Changes to a nanobody against an Aquisalinus protein

The target is an L,D-TPase catalytic domain-containing protein from Aquisalinus.

Target sequence: MQLKVTARKSEPRGVISVRDRHFDCALGPAGIVRRKSEGDGGTPLATMPLLQVYFRPDHVDRPQTRLTTVPLLPNMGWCDDPASPAYNRLVHLPFGGSHERMWRDDHAYDICVVLGWNYDKPRAGDGSAIFFHLAREDYSPTEGCIAVSMDDMLAILKQCGTGSEMHTLYAD

Starting nanobody binder, numbered sequentially along the chain: EVQLQASGGGLVQAGGSLRLSCAASRSLFSGRTMGWYRQAPGKQRELVASIYPKGVTYYPDSVKGRFAISRDNAENTVYLQMNSLKPEDTAVYYCNTRKRESDEFWGQGTQVTVSS

Computed backbone of the complex, before any changes:
């Protein structure tokens, strides 16, 4: 299954197409970018596999999907320290390197899909923590992730399994 | 002790301008996205401007062209220049800092009141 993400150049809003269905999404404020780097506010121009799905079991039921689902725990983080051997990986807290906590106070990571950007052999500074997660109510830009509503996320994940990929490209 | 200090609010007539500032510690500023939000009584807090670590900015349509966010990395300070103010801009304005999508800190707000 290929999920196509299209947006006009520099546009922080796009459309995810799955078969004949279309879903509005939020992107980074720089839109889709050809050369992703840490902190540039861009969503990578790439084909990225959908990896495991994390969910908040205290907020939502396990999503219906063929992707591997893992309940989030309060001690889960994601390492963004380019000097760490755990760069761009799930880590357990406490963790000595730079990281973000995945157990958030808001709902953004109530469902959080890891995208395979800079994942297999991470290059320091090329970007970390590129996820497919929940949008804010106003669809304001992400930090570079791709975000949709809860209803749209559930609809999309029903179509996903091993080998599913997200393909970002510019709209003409 | 974590500190974000928003200042520069006040009373201004419609069409006027104000400049808000928010000073942060280096640990809350370096490598982080800085944002300005506002909340009117009985309304949800809304984003009005963001500036990302490498200088990309974002504005919702309601303020685009009237508000300008900037950052001074040497002083760990973010600014919001607000021009052509309208009574609808009346709110408490907050600055925040965040690292990626997860780690947020909020400052105390500053009141902006725009009279008609």
């Amino acid at each position: 299954m290929q999920l196509k993400v299209t947006a006009r150049k520099s546009e922080p809003r796009g459309v995810i197409s799955v078969r004949d269905r279309h879903f509005d999404c939020a992107l980074g404020p720089a839109g889709i970018v050809r050369r992703k780097s840490e902190g540039d506010g861009g969503t990578p121009l790439a084909t990225m596999p959908l990896l495991q799905v994390y969910f908040r079991p205290d907020h939502v039921d396990r999503p219906q999907t063929r992707l591997t689902t893992v309940p989030l725990l309060p001690n889960m983080g994601w390492c963004d320290d380019p000097a760490s051997p755990a760069y761009n990986r799930l880590v357990h807290l406490p963790f000595g390197g730079s990281h973000e906590r995945m157990w958030r106070d808001d709902h953004a990571y109530d469902i959080c899909v890891v995208l395979g950007w800079n994942y297999d052999k991470p290059r320091a500074g090329d970007g970390s923590a590129i996820f497919f997660h929940l949008a804010r109510e106003d669809y304001s830009p992400t930090e570079g992730c791709i975000a949709v509503s809860m209803d749209d996320m559930l609809a999309i994940l029903k179509q996903c399994g091993t080998g599913s990929e997200m393909h970002t490209l510019y709209a003409d | 002790e974590v500190q974000l200090q928003a200042s520069g609010g006040g009373l201004v007539q419609a069409g006027g301008s104000l400049r808000l500032s928010c000073a942060a510690s280096r640990s809350l500023f370096s490598g982080r996205t800085m944002g300005w939000y506002r909340q009117a009584p009985g309304k949800q807090r809304e984003l009005v401007a963001s500036i990302y670590p490498k200088g990309v900015t974002y504005y919702p349509d309601s303020v685009k062209g009237r508000f300008a966010i900037s950052r001074d990395n040497a002083e760990n300070t973010v600014y919001l220049q607000m021009n052509s103010l309208k009574p609808e801009d009346t709110a408490v304005y907050y600055c925040n800092t965040r690292k990626r999508e997860s780690d947020e800190f909020w400052g105390q707000g500053t009141q902006v009141t725009v009279s008609s």

Every structure and binding outcome here is a prediction, with no experimental measurement behind it.

Trial 1 makes the change p.Val56Arg in the binder's CDR2 loop, where valine rests against target Pro29 and Ala30. With this change, predicted affinity falls. The variant has no reliable modelled position on the target, but a long, charged side chain probably suits this small nonpolar patch poorly. The starting design remains the parent, the best design so far, which is replaced only when a trial improves on it.

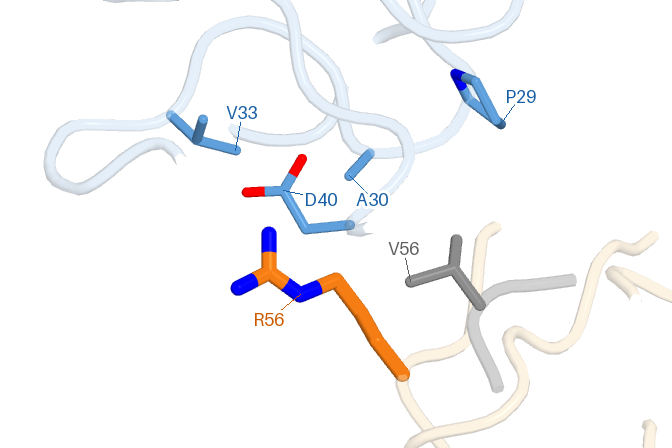
The change p.Val56Arg, with the old side chain in gray, the new one in orange, and target Pro29, Ala30, Val33 and Asp40 in blue. Only one of the repeated predictions is pictured each time, with dashes for its possible hydrogen bonds; only those that persist from model to model count as bonds in the text.

Trial 2 tries p.Val56Thr at the same contact with target Pro29 and Ala30. The change pushes predicted binding downward, and the new contacts are uncertain. Threonine has nearly valine's shape but trades a methyl for a hydroxyl, which suggests that nonpolar character matters here.

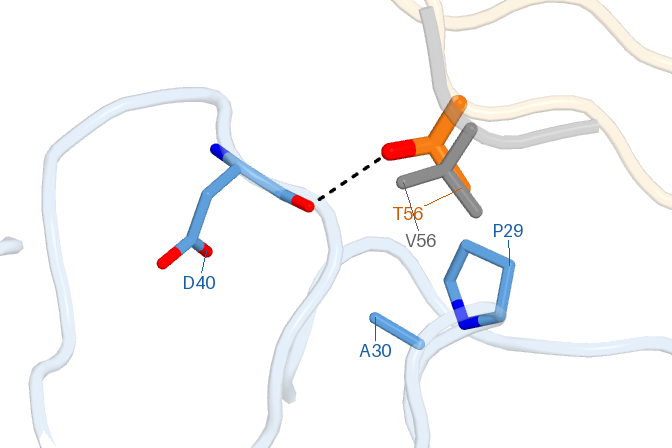
The change p.Val56Thr beside target Pro29, Ala30 and Asp40.

Trial 3 combines p.Thr33Asn in CDR1 with p.Tyr52Lys in CDR2. Binder Thr33 hydrogen-bonds to target Glu143, while binder Tyr52 lies against target Pro29 and Glu143 and hydrogen-bonds to the Thr142 backbone. Predicted binding strength is far lower than for the parent. No dependable arrangement emerges. Losing the aromatic ring or disturbing the hydrogen bonds could be responsible, and the two changes cannot be separated.

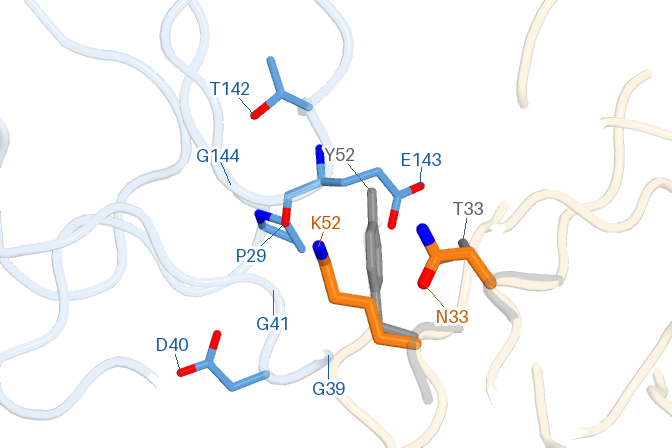
The changes p.Tyr52Lys and p.Thr33Asn, laid onto the parent's pose, with target Pro29, Thr142 and Glu143.

Trial 4 pairs p.Lys99Arg with p.Arg100Trp in CDR3. Binder Lys99 forms a salt bridge with target Asp80 and a hydrogen bond with Ser98. Binder Arg100 forms salt bridges with target Glu38 and Asp80, lies against Asp80 and Glu100, and hydrogen-bonds to Ser128. The pair's computed affinity trails that of the parent. Its contacts are unresolved. Removing a positive charge from acidic surroundings is a plausible cost, though either change could contribute.

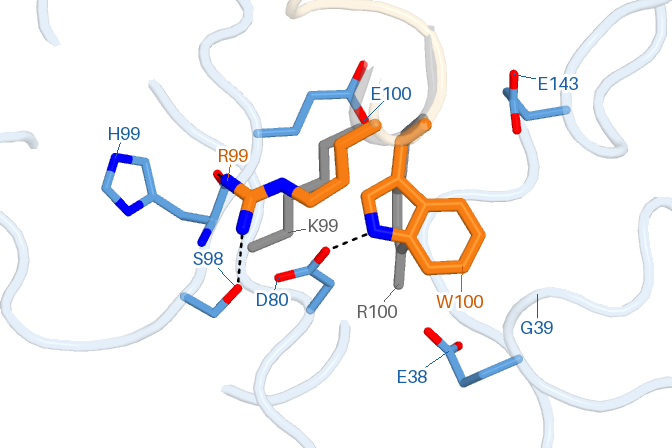
The changes p.Arg100Trp and p.Lys99Arg with target Glu38, Asp80, Ser98 and Glu100.

Trial 5 brings p.Pro53Ile and p.Tyr58His to CDR2. The proline touches target Gly39, and the tyrosine sits against target Pro12 and Pro141. Once both changes are made, the binder is expected to hold the target more loosely. The variant cannot be placed with confidence. Histidine may cover the target prolines less well, or losing the binder's rigid proline may reshape the loop.

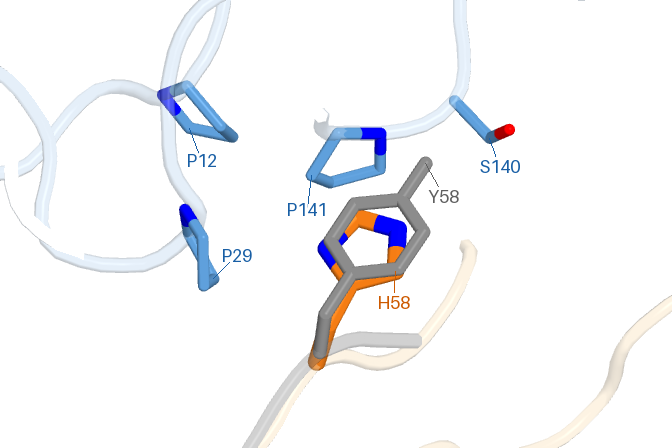
The change p.Tyr58His near target Pro12, Pro29, Ser140 and Pro141.

Trial 6 shortens the valine facing target Pro29 and Ala30 through p.Val56Ala. Following this change, the modelled complex shows impaired binding and no settled geometry. Alanine is nonpolar but probably too short to fill the space. Taken with arginine and threonine, it suggests that both size and nonpolar character count.

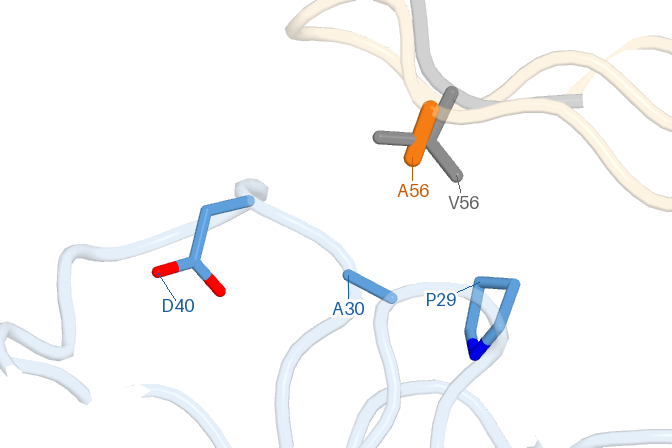
The change p.Val56Ala with target Pro29, Ala30 and Asp40.

Trial 7 introduces p.Arg98Ala in CDR3. The arginine forms a salt bridge with target Glu143 but also lies near the like charge of target Arg136. With the binder so modified, predicted affinity falls. No trustworthy structure shows why, but in this parent the arginine's contributions seem to outweigh any repulsion.

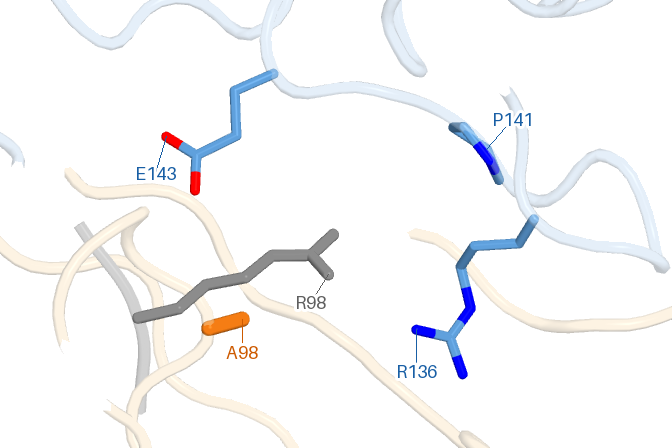
The change p.Arg98Ala with target Arg136, Pro141 and Glu143.

Trial 8 joins p.Tyr58Gly in CDR2 to p.Glu101Asp in CDR3. The tyrosine covers target Pro12 and Pro141. The glutamate fits against target Tyr109, His133, Thr142 and Glu143, hydrogen-bonds to the Glu143 backbone, and uses its own backbone to bond to target Arg104. Together the changes push predicted binding sharply downward, leaving the contacts unknown. Glycine removes the ring altogether and aspartate shortens the acid's reach, so either or both may be costly.

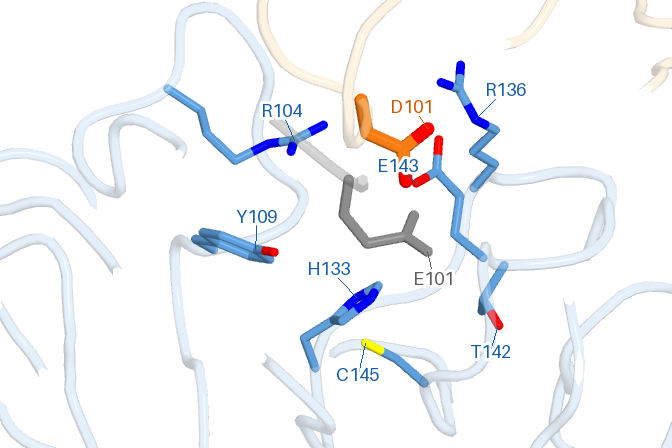
The change p.Glu101Asp among target Arg104, Tyr109, His133, Thr142 and Glu143.

Trial 9 makes p.Ser102Trp in CDR3, where serine leans on target Arg104. Computed binding strength is lower than for the parent. How the variant would dock is unclear, but the bulky, rigid ring may be hard to accommodate here.

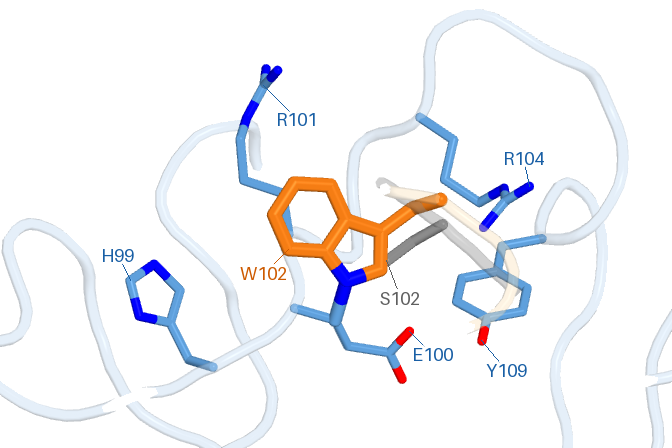
The change p.Ser102Trp near target Arg101, Arg104 and Tyr109.

Trial 10 applies p.Glu101Trp to the glutamate nestled among target Tyr109, His133, Thr142 and Glu143. The affinity predicted for this variant trails the parent's. There is no convincing placement to inspect, though tryptophan might crowd the site.

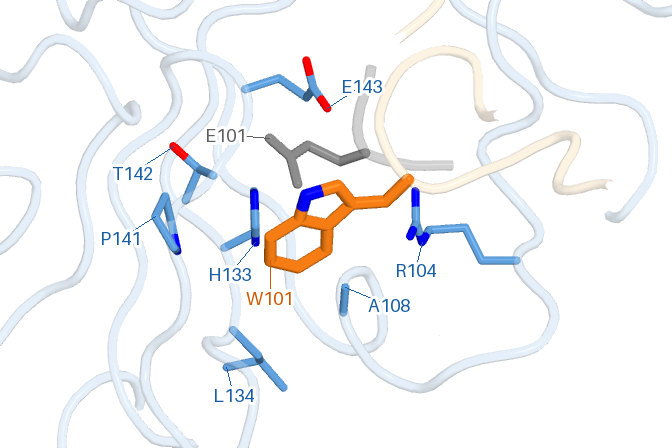
The change p.Glu101Trp with target Arg104, His133, Thr142 and Glu143.

Trial 11 makes p.Lys99Tyr, replacing the CDR3 lysine that pairs with target Asp80 and hydrogen-bonds to Ser98. Once tyrosine is in place, the binder is predicted to bind more tightly. Tyr99 hydrogen-bonds to both target residues, so a salt bridge appears unnecessary at this position. A stiffer side chain may reach the same partners while giving up less freedom of motion. This variant becomes the parent.

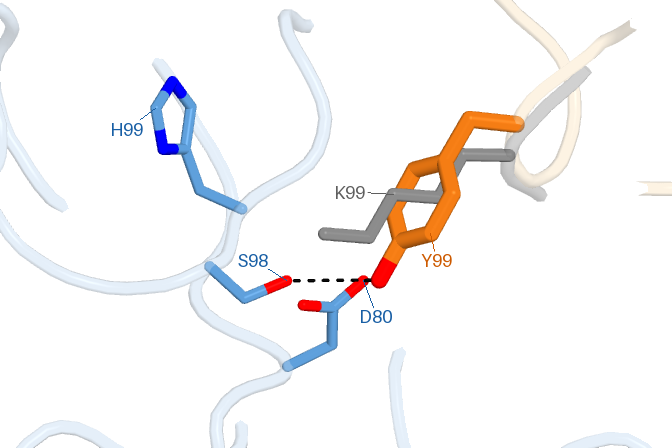
The change p.Lys99Tyr with target Asp80, Ser98 and His99.

Trial 12 combines p.Gly31Arg in CDR1 with p.Glu101Gly in CDR3. Binder Gly31 has no lasting contact with the target. Binder Glu101 touches target Tyr109, Thr142 and Glu143 and keeps its hydrogen bonds with Arg104 and Glu143. Following these changes, the complex shows improved predicted binding, and both are carried forward.

Binder Arg31 now hydrogen-bonds to target Ser98, and the binder's Gly101 backbone bonds to target Arg104 and Arg136. Meanwhile, binder Tyr52 loses its bond to the target Thr142 backbone, and binder Arg98 loses its salt bridge with target Glu143. The added CDR1 contact, a more pliable CDR3, or both may repay those losses, but neither change can be credited alone.

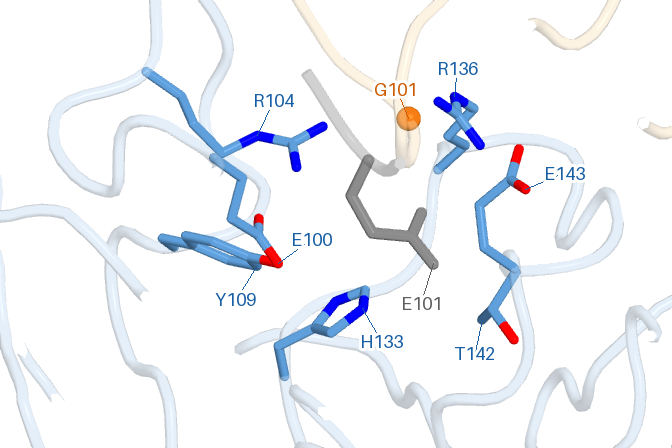
The change p.Glu101Gly with target Arg104, Tyr109, Arg136 and Glu143.

Trial 13 makes p.Tyr58Phe, removing the hydroxyl from the CDR2 ring that meets target Pro12 and Pro141. Predicted affinity holds roughly steady. Phenylalanine touches the same prolines, suggesting that the ring matters more than the hydroxyl. Elsewhere, the parent's salt bridge between binder Arg100 and target Glu100 is lost. The parent keeps Tyr58.

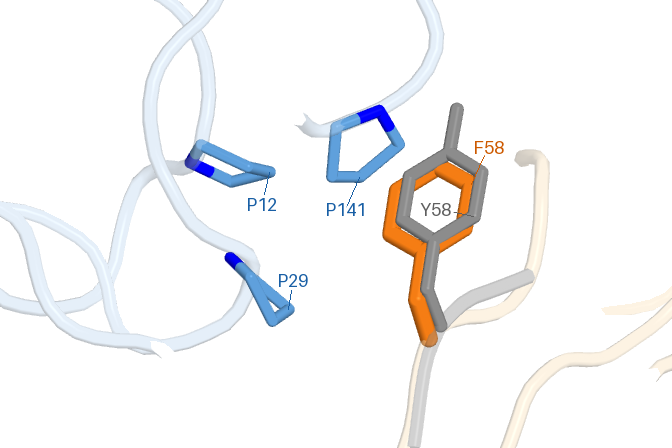
The change p.Tyr58Phe with target Pro12, Pro29 and Pro141.

Trial 14 couples p.Lys54Glu with p.Tyr58Val in CDR2. The lysine hydrogen-bonds to target Ser37 and the Glu38 backbone and runs along Gly39 and Asp40, while the tyrosine meets target Pro12 and Pro141. The pair drives computed binding far downward, with no clear bound arrangement. Glutamate may be repelled by the acidic target loop, and valine lacks the ring's broad surface, but their shares of the loss are unknown.

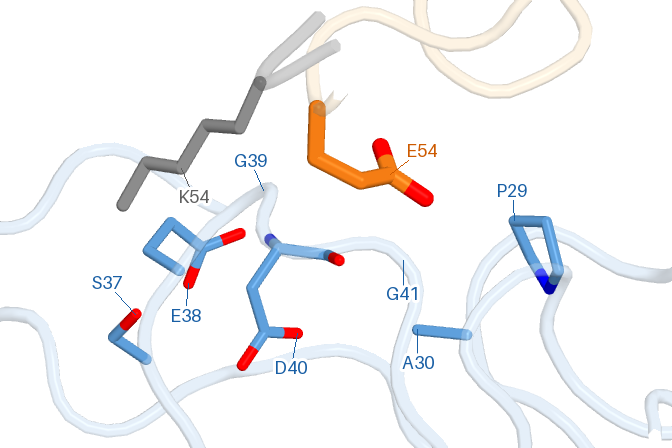
The change p.Lys54Glu beside target Ser37, Glu38, Gly39 and Asp40.

Trial 15 combines p.Pro53Ala in CDR2 with p.Arg100Leu in CDR3. The proline only grazes target Gly39 and Glu143. The arginine forms salt bridges with target Glu38, Asp80 and Glu100 and hydrogen-bonds to the Ser128 backbone. Expected binding strength is far below the parent's. The new contacts cannot be established. Leucine's inability to pair with acids is a likely cost, although losing proline could also alter CDR2's shape.

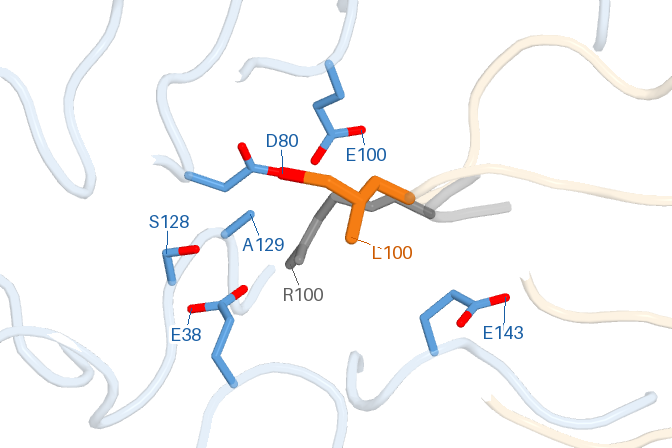
The change p.Arg100Leu with target Glu38, Asp80, Glu100 and Ser128.

Trial 16 makes p.Ser102Glu in CDR3, where serine now only brushes target Arg104. The predicted affinity exceeds that of the parent, and the change is kept. Binder Glu102 forms a salt bridge with target Arg101, lies against Arg104 and hydrogen-bonds to the Asp105 backbone. A flexible acid probably suits these arginines better than tryptophan does, enough to offset the nearby negative charge of target Asp105.

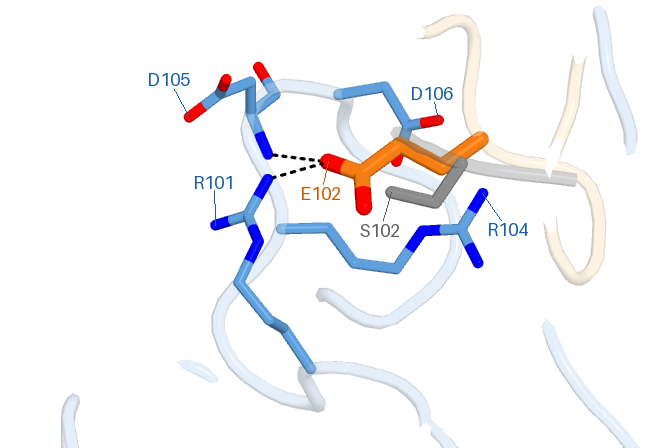
The change p.Ser102Glu with target Arg101, Arg104, Asp105 and Asp106.

The best design overall carries p.Gly31Arg, p.Lys99Tyr, p.Glu101Gly and p.Ser102Glu, and is predicted to bind far better than the starting nanobody. In its confidently modelled interface, binder Arg31 also forms a salt bridge with target Asp80.

Final sequence: EVQLQASGGGLVQAGGSLRLSCAASRSLFSRRTMGWYRQAPGKQRELVASIYPKGVTYYPDSVKGRFAISRDNAENTVYLQMNSLKPEDTAVYYCNTRYRGEDEFWGQGTQVTVSS

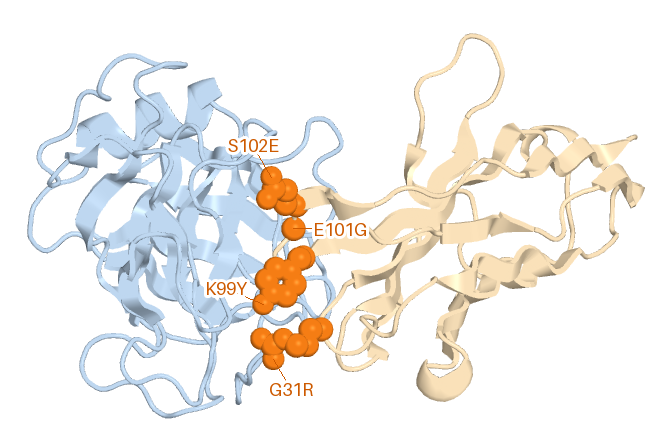
The whole final complex, with the target in pale blue, the binder in pale orange and the side chains that differ from the start as orange spheres.

The predictions favor a binder that matches this target's local charges. Binder Arg100 faces target Glu38, Asp80 and Glu100, binder Lys54 follows the target loop from Ser37 to Asp40, and binder Glu102 meets target Arg101 and Arg104. They also favor a hydrogen-bonding tyrosine at binder position 99, facing target Asp80 and Ser98, and binder Arg31 and Gly101 as a pair. Around the target's prolines, they favor nonpolar surface: valine at binder position 56 and an aromatic ring at 58, either tyrosine or phenylalanine. Binder Tyr52 and Thr33 stay in place beside target Glu143.

The predictions disfavor arginine, threonine or alanine at binder position 56 and tryptophan at 101 or 102. Alanine at 98 also fares worse, although it is tested only while Arg98 still has its salt bridge. The case for keeping binder Thr33, Tyr52, Pro53, Lys54, Arg100 and the ring at 58 is less direct, because each is lost only alongside another change.